Q: The target is the YdaS/YdaT antitoxin from Pseudovibrio, possibly just one domain of it: MLRVMTDAKQVLQSLGREAVKSALGVKQSAIYAAEGKGVFPAAWFDALDNMGASQGVSVPRTLFNWKHASEDGEERRDDTPL

The starting antibody Fv, numbered sequentially along each chain, is: VH: DVQLQESGPSLVKPSQTLSLTCSVTGDTSNIYLWSWIRKFPGNRLEYMGYVNNGGSTIYNPSLKSRISITRDTSKNQYYLDLNSVTTEDTATYYCANGDLEYWGQGTLVTVSA VL: DIVLTQSPATLSVTPGNSVSLSCRASQSVDSFLHWYQQKSHESPRLLIKYATERMSGIPSRFSGSGSGTDFTLSINSVETEDFGMYFCQQDLVEPDTFGGGTKLEIK

Folding the sequences together gives this model.
Amino acid sequence: MLRVMTDAKQVLQSLGREAVKSALGVKQSAIYAAEGKGVFPAAWFDALDNMGASQGVSVPRTLFNWKHASEDGEERRDDTPL
Amino acid sequence: DVQLQESGPSLVKPSQTLSLTCSVTGDTSNIYLWSWIRKFPGNRLEYMGYVNNGGSTIYNPSLKSRISITRDTSKNQYYLDLNSVTTEDTATYYCANGDLEYWGQGTLVTVSA
Amino acid sequence: DIVLTQSPATLSVTPGNSVSLSCRASQSVDSFLHWYQQKSHESPRLLIKYATERMSGIPSRFSGSGSGTDFTLSINSVETEDFGMYFCQQDLVEPDTFGGGTKLEIK
């Protein structure tokens, strides 16, 4: 059973910040920004999920900023106001 | 133990595309961002952008419609294409890794009619 | 874009004396401020990353300080090989930007 992480800082500590930076191909400032926001860009999901699986770590989908309605459960169209 | 080397034409005419190659030798296992920087006459440095190992790019917005950075992993080379150049693009062009720790020697490109 | 203002533009010093080079950012860059040396006909050389972290192989007479908007590169007991241009660079806010440079020259 994979160990499930609960926040962005825990994910980065568990996977290793340098390893994440290298695997994503991003600058340190992007890692810093994601940690400060508490959420990862959705584009990072496949890489972080893959790293987690190889280390016995589950990275929750809720830690990613999917293009989704902000505060309610309406259809996943945050950029389509009604 | 990484070496980067720029190559390409030293003279380009206005409106043409400036195309440069960075050849990389040595241990590239810790290089995951592949950058271009230029230095204008008068010592002004400009970060142009990078391509990562997956082919994703970040470009300086001042260049976004004119710049393309691409990689050929089979040759350990990456490339700069800058379209529609003017004399204001005359500069020394450097390739470097993402942390700007390893730099090529630089190549002067003059844009002149 | 974040403007990095370096001062002075030229700094004349007798070898053996100590100097400080200033870099000021138009808005906070936290610690994402890096220092480079460039000698004539050479490529830039990274001296200090993240305001204070000296790179491997850089002499201990080089040190960096500051955070936010005000940063200093200090050279204790300048040696003849230290003369050249010095640039600061920020990479917190895209696009990355460089300062205009300080020329360190022999007095």
């Amino acid at each position: 059973m994979l160990r499930v992480m609960t926040d962005a800082k825990q994910v980065l500590q568990s996977l290793g910040r340098e390893a994440v930076k290298s695997a994503l191909g991003v600058k340190q400032s992007a890692i810093y920004a994601a940690e400060g926001k508490g959420v990862f860009p959705a584009a990072w999901f496949d890489a972080l999920d893959n790293m987690g699986a190889s280390q016995g770590v589950s990275v929750p989908r809720t830690l990613f900023n999917w293009k989704h309605a902000s505060e309610d459960g309406e259809e996943r169209r945050d950029d389509t106001p009604l | 133990d990484v070496q980067l080397q720029e190559s390409g034409p030293s003279l380009v005419k206005p409106s043409q595309t400036l195309s440069l190659t960075c050849s990389v030798t040595g241990d590239t296992s810790n290089i995951y961002l592949w950058s271009w920087i230029r230095k204008f006459p008068g010592n002004r440095l400009e970060y142009m952008g990078y391509v990562n190992n997956g082919g994703s790019t970040i470009y300086n917005p001042s260049l976004k419609s004119r710049i393309s950075i691409t990689r050929d992993t089979s040759k350990n080379q990456y490339y700069l294409d800058l379209n529609s150049v003017t004399t204001e693009d005359t500069a020394t062009y450097y390739c470097a890794n993402g942390d700007l720790e390893y730099w090529g020697q630089g190549t002067l490109v003059t844009v002149s009619a | 874009d974040i403007v990095l203002t370096q001062s002075p533009a030229t700094l004349s010093v007798t070898p053996g004396n100590s100097v400080s080079l200033s870099c000021r950012a138009s808005q906070s860059v936290d610690s994402f401020l890096h220092w480079y040396q460039q000698k004539s006909h050479e490529s830039p050389r990274l001296l200090i990353k993240y305001a204070t972290e000296r790179m491997s192989g850089i002499p201990s007479r080089f040190s960096g300080s500051g955070s936010g908007t005000d940063f200093t590169l200090s050279i204790n007991s300048v040696e003849t090989e230290d003369f050249g241009m010095y640039f600061c660079q920020q990479d917190l806010v895209e696009p990355d930007t460089f300062g205009g440079g300080t020329k360190l020259e022999i007095k």

A: The structures and outcomes described here are a model's predictions, plausible but never verified by measurement.

Q: The first step pairs heavy N52Q with light D91Q. Heavy Asn52 hydrogen-bonds to the backbone of target Gly25, and the backbone of light Asp91 bonds to target Ser29. Could these mutations give a tighter hold?

A: No, a looser hold is predicted, with no reliable pose. Glutamine is longer than either original and may overshoot at these close contacts.

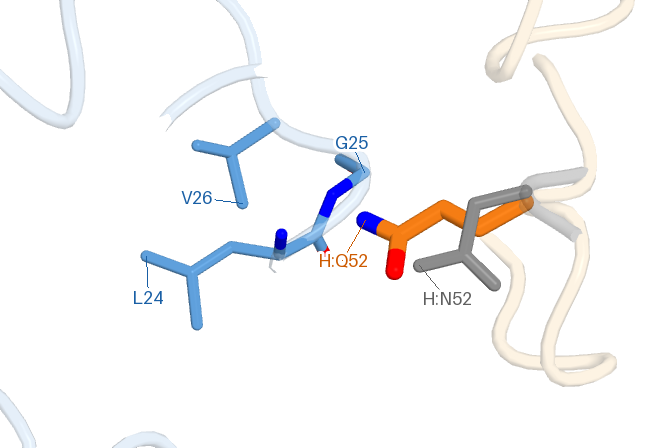
Heavy N52Q overlaid on the earlier pose near target Gly25, with the old side chain gray, the new one orange and target residues blue. In every panel, a dashed line is a polar contact in that particular model; only those that persist from model to model count as bonds in the text.

Q: Heavy Tyr50 rests against target Lys27, and light Leu92 against target Tyr32. Is heavy Y50H with light L92R better, worse or the same as the incumbent?

A: About the same in the model, so the incumbent stays. Heavy His50 only grazes Lys27, while light Arg92 still lies against the tyrosine. Heavy Asp99 gains a salt bridge to target Lys21 and light Asp91 meets Lys27, perhaps compensating for the smaller ring.

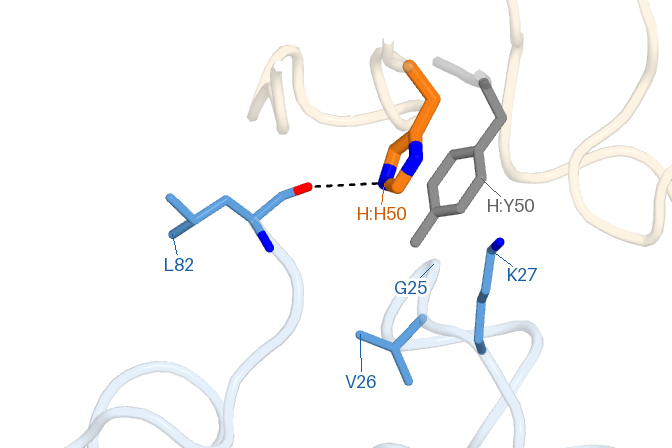
Heavy Y50H beside target Lys27.

Q: Heavy Tyr32 hydrogen-bonds to target Lys21 and covers Ser22 and Gly25, while heavy Asp99 brushes Lys21. Should heavy Y32Q and D99W go into affinity maturation?

A: No; they are predicted to undermine binding, and the pose is uncertain. Losing a broad ring could hurt, as could replacing an acid near a lysine with bulky tryptophan.

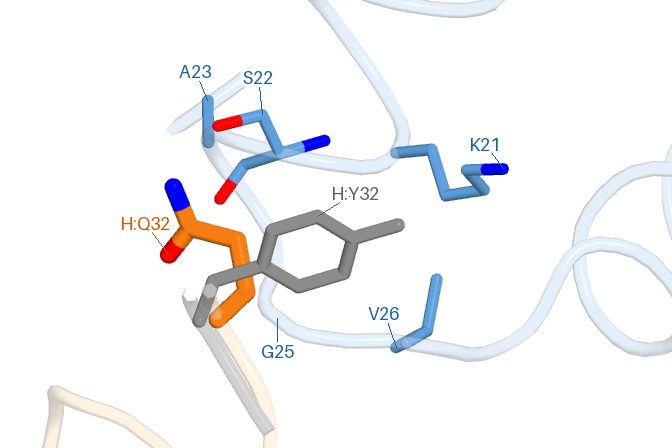
Heavy Y32Q overlaid on the earlier pose near target Lys21, Ser22 and Gly25.

Q: Is heavy Y32Q with light D91Q, at those same contacts around target Lys21 and Ser29, a poorer binder than the incumbent?

A: Yes, a poorer predicted binder, without a dependable pose. Each mutation has now lost in two pairings, but neither appears alone, so blame is unsettled.

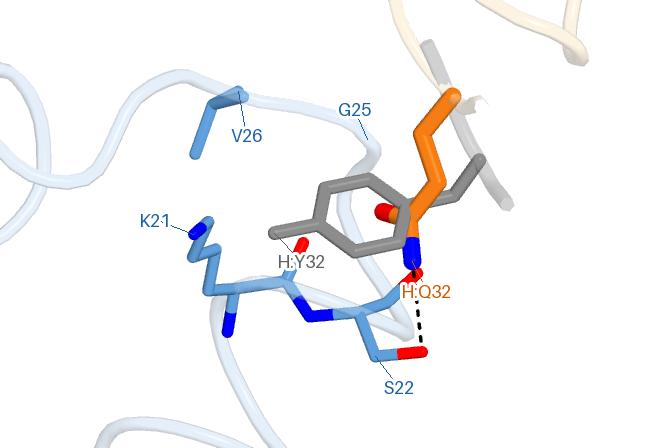
Heavy Y32Q near target Lys21, Ser22 and Gly25.

Q: Heavy Gly98 lightly touches target Lys27, and light Tyr50 leans on target Gln28. How's binding affected by heavy G98L with light Y50W?

A: Negatively, the model suggests, and no clear pose emerges. Both add bulk, which may crowd these neighboring target residues.

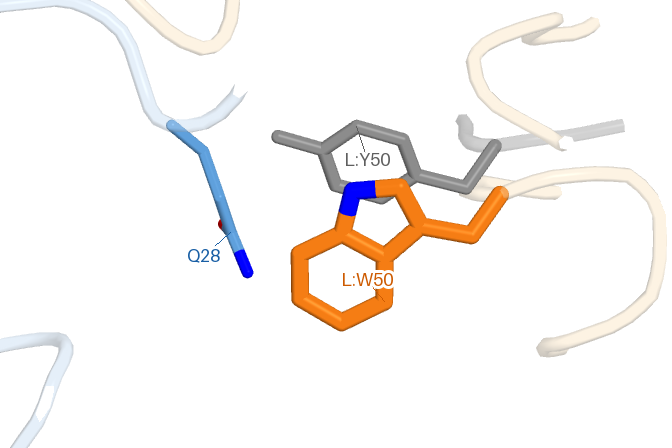
Light Y50W beside target Gln28.

Q: Light Phe32 contacts target Gln28, Ser29 and Tyr32, and light Asp96 forms a salt bridge with target Lys27. Could light F32I and D96E tighten the hold?

A: Yes, a tighter hold is predicted, and this becomes the incumbent. Light Ile32 contacts just the tyrosine, while Glu96 keeps the bridge and also nestles against Lys27. The pose shifts: heavy Tyr32 bonds to target Glu18, heavy Asp99 engages Lys21 and Gln28, and light Asp91 loses its backbone bond to Ser29. A slimmer hydrophobe and a longer acid may together allow closer seating.

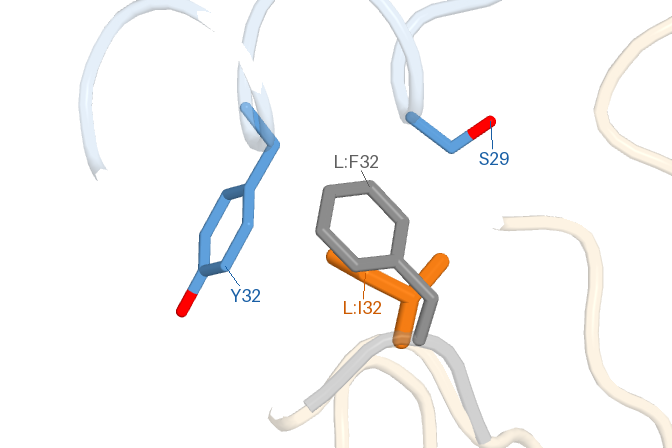
Light F32I near target Ser29 and Tyr32, with the old binder overlaid on the new pose.

Q: Heavy Asp99 now bridges to target Lys21 and bonds to the Gln28 backbone. Light Tyr50 covers target Gln28, Ser29 and Tyr32, bonding to the Ser29 backbone. Is heavy D99L with light Y50H better, worse or the same?

A: Much worse, by prediction, with no trustworthy pose. Leucine cannot make the aspartate's polar contacts, and histidine probably covers less surface.

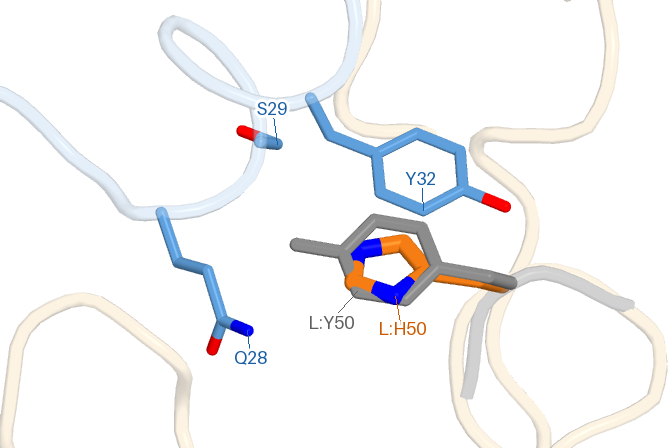
Light Y50H overlaid on the earlier pose near target Gln28, Ser29 and Tyr32.

Q: Heavy Leu33 lies along target Gly25, Val26 and Lys27, and light Tyr50 has the contacts just described. Should heavy L33Q and light Y50F go into maturation?

A: Yes; they boost predicted binding and are carried forward. Heavy Gln33 hydrogen-bonds to target Asp78 and the Gly25 backbone, while light Phe50 keeps the packing without the hydroxyl bond. The binder shifts toward the target's tail: heavy Tyr50 bonds to Asp78, and heavy Tyr32 trades Glu18 and Lys21 for Gly25 and Leu82. An amide plausibly suits this exposed backbone, though the two mutations' contributions cannot be separated.

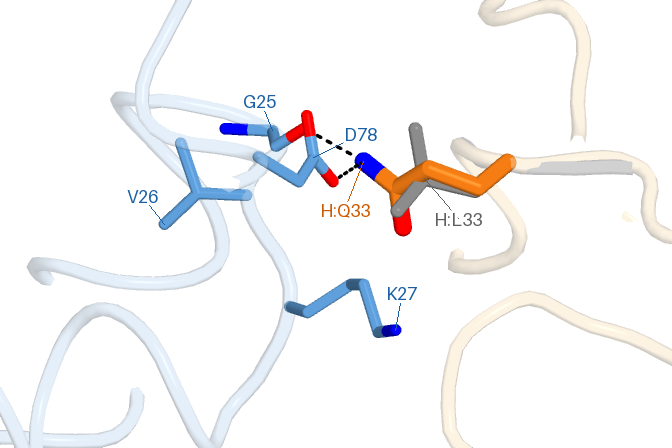
Heavy L33Q near target Gly25, Lys27 and Asp78, with the old binder overlaid on the new pose.

Q: Heavy Asn53 touches target Leu82, and light Glu96 bridges to target Lys27 and Arg77. Is heavy N53L with light E96Q a poorer binder?

A: Yes, far poorer in the model, which cannot place it reliably. Removing the charge behind two salt bridges is a likely cause.

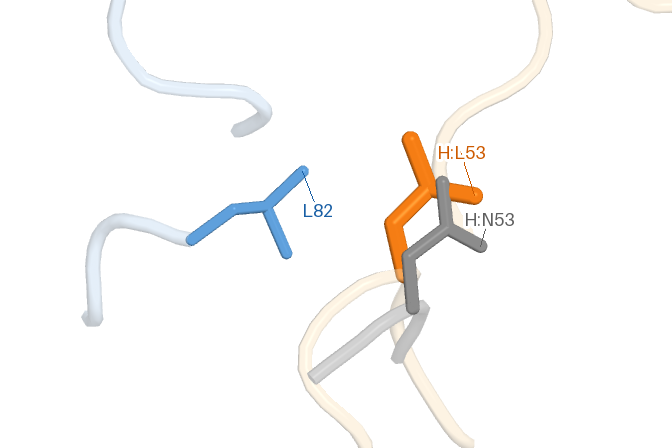
Heavy N53L overlaid on the earlier pose beside target Leu82.

Q: With heavy Asn53 against target Leu82 and heavy Gly98 skimming target Lys27, how's binding affected by heavy N53T and G98Q?

A: Very negatively, by prediction, and the pose is unresolved. Both replacements of Gly98 accompany losses, hinting that a side chain does not fit there.

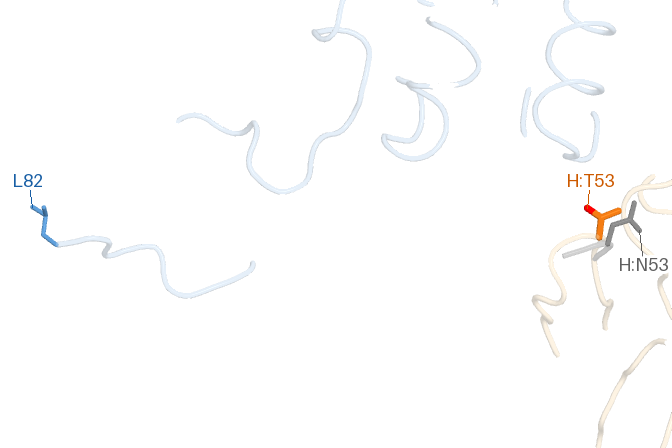
Heavy N53T beside target Leu82.

Q: Heavy Tyr50 hydrogen-bonds to target Asp78, and light Glu53 to target Tyr32. Could heavy Y50N with light E53I tighten the hold?

A: No, a much looser hold is expected, with no convincing pose. Asparagine may fall short of Asp78, and isoleucine's side chain cannot hydrogen-bond.

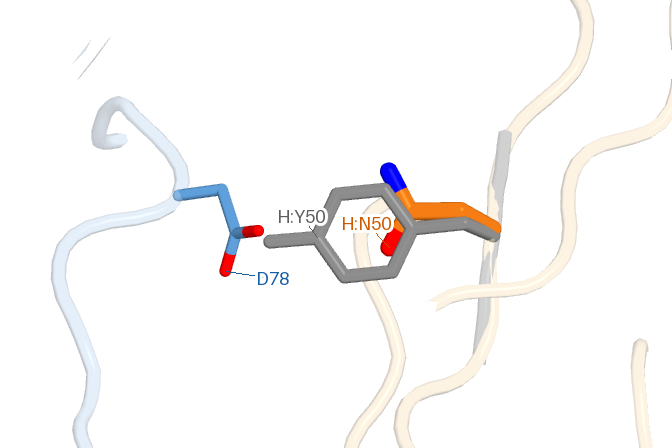
Heavy Y50N overlaid on the earlier pose beside target Asp78.

Q: Heavy Tyr32 sits against target Ser22, Gly25 and Leu82, while heavy Tyr59 makes no lasting contact. Is heavy Y32V with Y59F better, worse or the same?

A: Worse, as modelled. Heavy Val32 keeps Ser22 and Gly25 but misses Leu82, and Phe59 stays uninvolved. The pose moves, heavy Tyr50 loses its bond to Asp78, and heavy Asn52 and Asn53 leave Leu82. The large ring probably helps hold the tail.

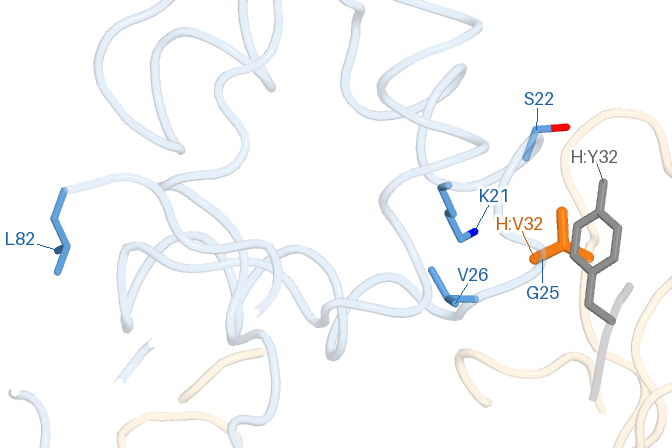
Heavy Y32V near target Ser22, Gly25 and Leu82.

Q: Should heavy Y32T and light E53F go into maturation, replacing that same ring and the glutamate bonded to target Tyr32?

A: No; they appear to undermine predicted binding. Heavy Thr32 touches target Lys21, Ser22 and Gly25 and bonds to the Val26 backbone, but light Phe53 finds no steady partner. The pose shifts and the same tail contacts vanish, again suggesting that a small residue cannot replace the ring.

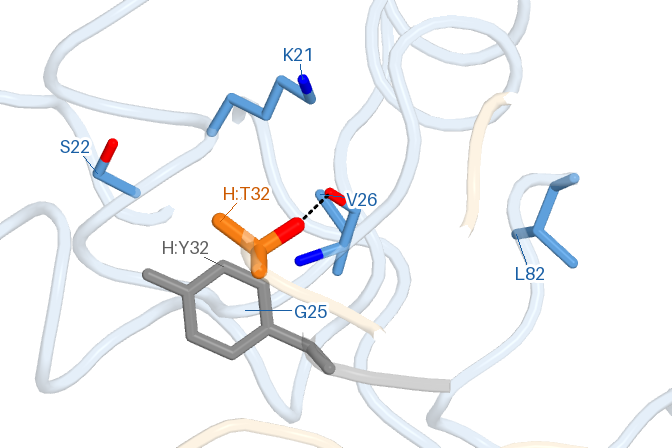
Heavy Y32T near target Lys21, Ser22, Gly25 and Val26.

Q: Heavy Asn53 still meets target Leu82, and light Glu53 target Tyr32. Is heavy N53Y with light E53W a poorer binder?

A: Yes, a far poorer one is predicted, lacking a settled pose. Large aromatics may not fit where these smaller polar residues sit.

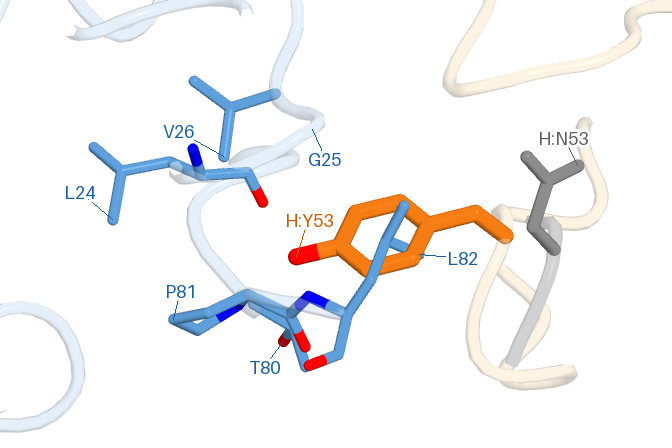
Heavy N53Y overlaid on the earlier pose near target Gly25 and Leu82.

Q: Heavy Tyr50 bonds to target Asp78, and heavy Ser56 grazes target Thr80. How's binding affected by heavy Y50N with S56R?

A: Very negatively in the model, with no credible pose. Y50N recurs in a large loss, suggesting the ring matters, though the arginine may also be unwelcome near target Arg76 and Arg77.

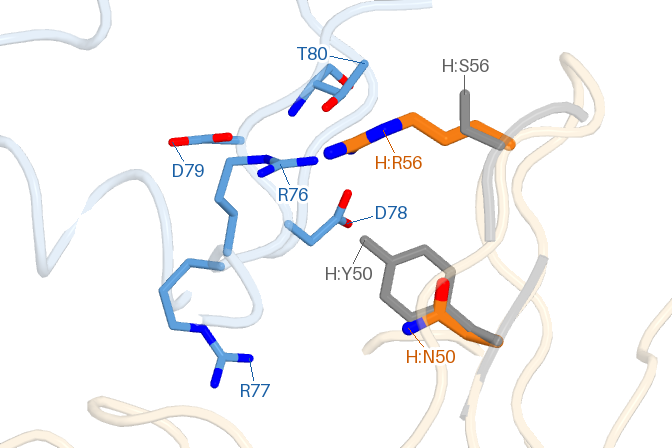
Heavy Y50N and S56R overlaid on the earlier pose along target Arg76 to Thr80.

Q: Heavy Asp99 engages target Lys21 and Gln28, and light Glu94 lies against target Arg76 and Arg77. Could heavy D99R with light E94P tighten the hold?

A: No, the predicted hold is much looser and the pose unclear. Arginine would probably repel Lys21, and proline may distort light CDR3.

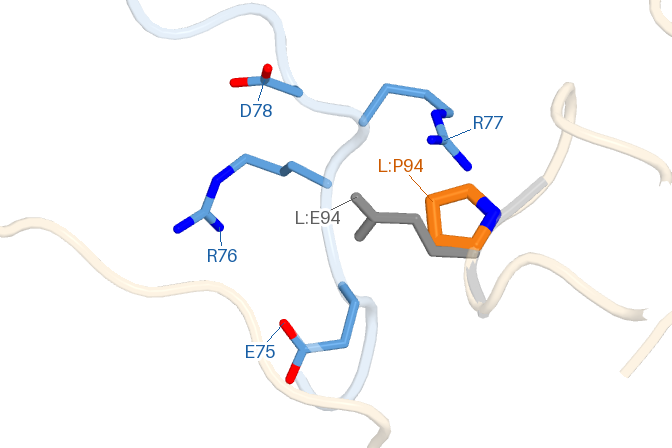
Light E94P overlaid on the earlier pose near target Arg76 and Arg77.

Q: Heavy Gly54 only brushes target Leu82, and light Glu94 rests on those two arginines. Is heavy G54K with light E94Q better, worse or the same?

A: Better, by prediction, so both are kept. Heavy Lys54 merely grazes target Ser22 to Leu24, while light Gln94 packs against Leu82. In the shifted pose, heavy Gln33 bonds to the Leu82 backbone and heavy Tyr32 returns to Glu18 and Lys21. Heavy Tyr32 and Asn52 release Leu82, and heavy Tyr50 loses its Asp78 bond. The tail seems to resettle, but the contacts do not show which mutation drives the gain.

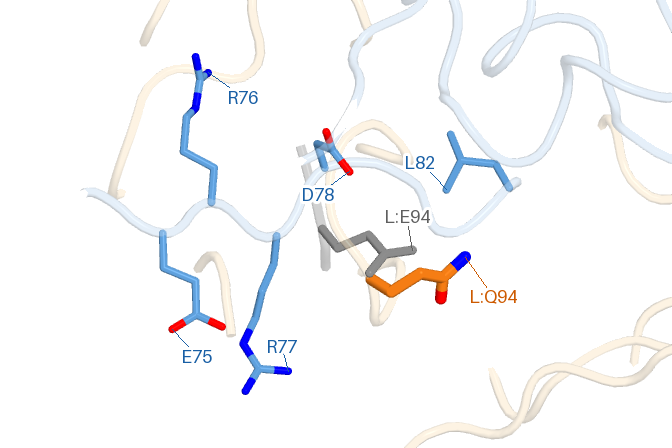
Light E94Q near target Arg76, Arg77 and Leu82.

Q: Which design is best overall?

A: That one, with a confidently modelled interface and far better predicted binding than the start. It carries heavy L33Q and G54K, and light F32I, Y50F, E94Q and D96E: VH: DVQLQESGPSLVKPSQTLSLTCSVTGDTSNIYQWSWIRKFPGNRLEYMGYVNNKGSTIYNPSLKSRISITRDTSKNQYYLDLNSVTTEDTATYYCANGDLEYWGQGTLVTVSA VL: DIVLTQSPATLSVTPGNSVSLSCRASQSVDSILHWYQQKSHESPRLLIKFATERMSGIPSRFSGSGSGTDFTLSINSVETEDFGMYFCQQDLVQPETFGGGTKLEIK

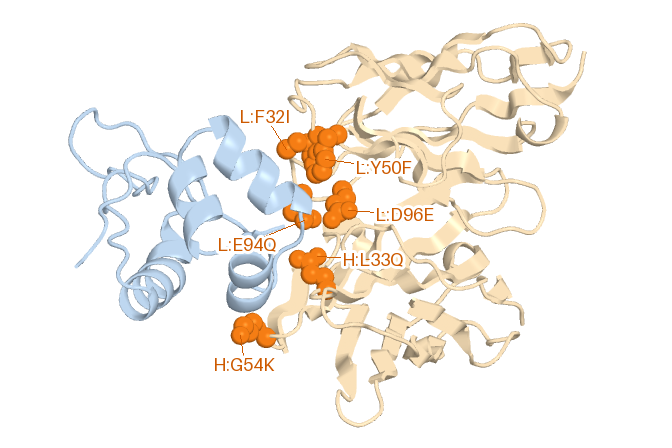
The final complex, with the target pale blue, the binder pale orange and the changed side chains as orange spheres.

Q: What does this target want from a binder?

A: The predictions favor acids at light 91 and 96 around target Lys27, and aspartate at heavy 99 by the Gln28 backbone. They favor rings at heavy 32, spanning target Glu18 to Gly25, at heavy 50, against Pro81 and Leu82, and at light 50, over Gln28, Ser29 and Tyr32. Isoleucine suits light 32, beside target Tyr32 and Ala33. Amides fit heavy 33, 52 and 53, where they bond to target backbone, and light 94, against Leu82.

They argue against shrinking heavy Tyr32, adding a side chain at heavy Gly98, removing the charge of heavy Asp99 or light Glu96, and putting hydrophobic bulk at position 53 of either chain. Since every mutation comes with a partner, these preferences remain inferences.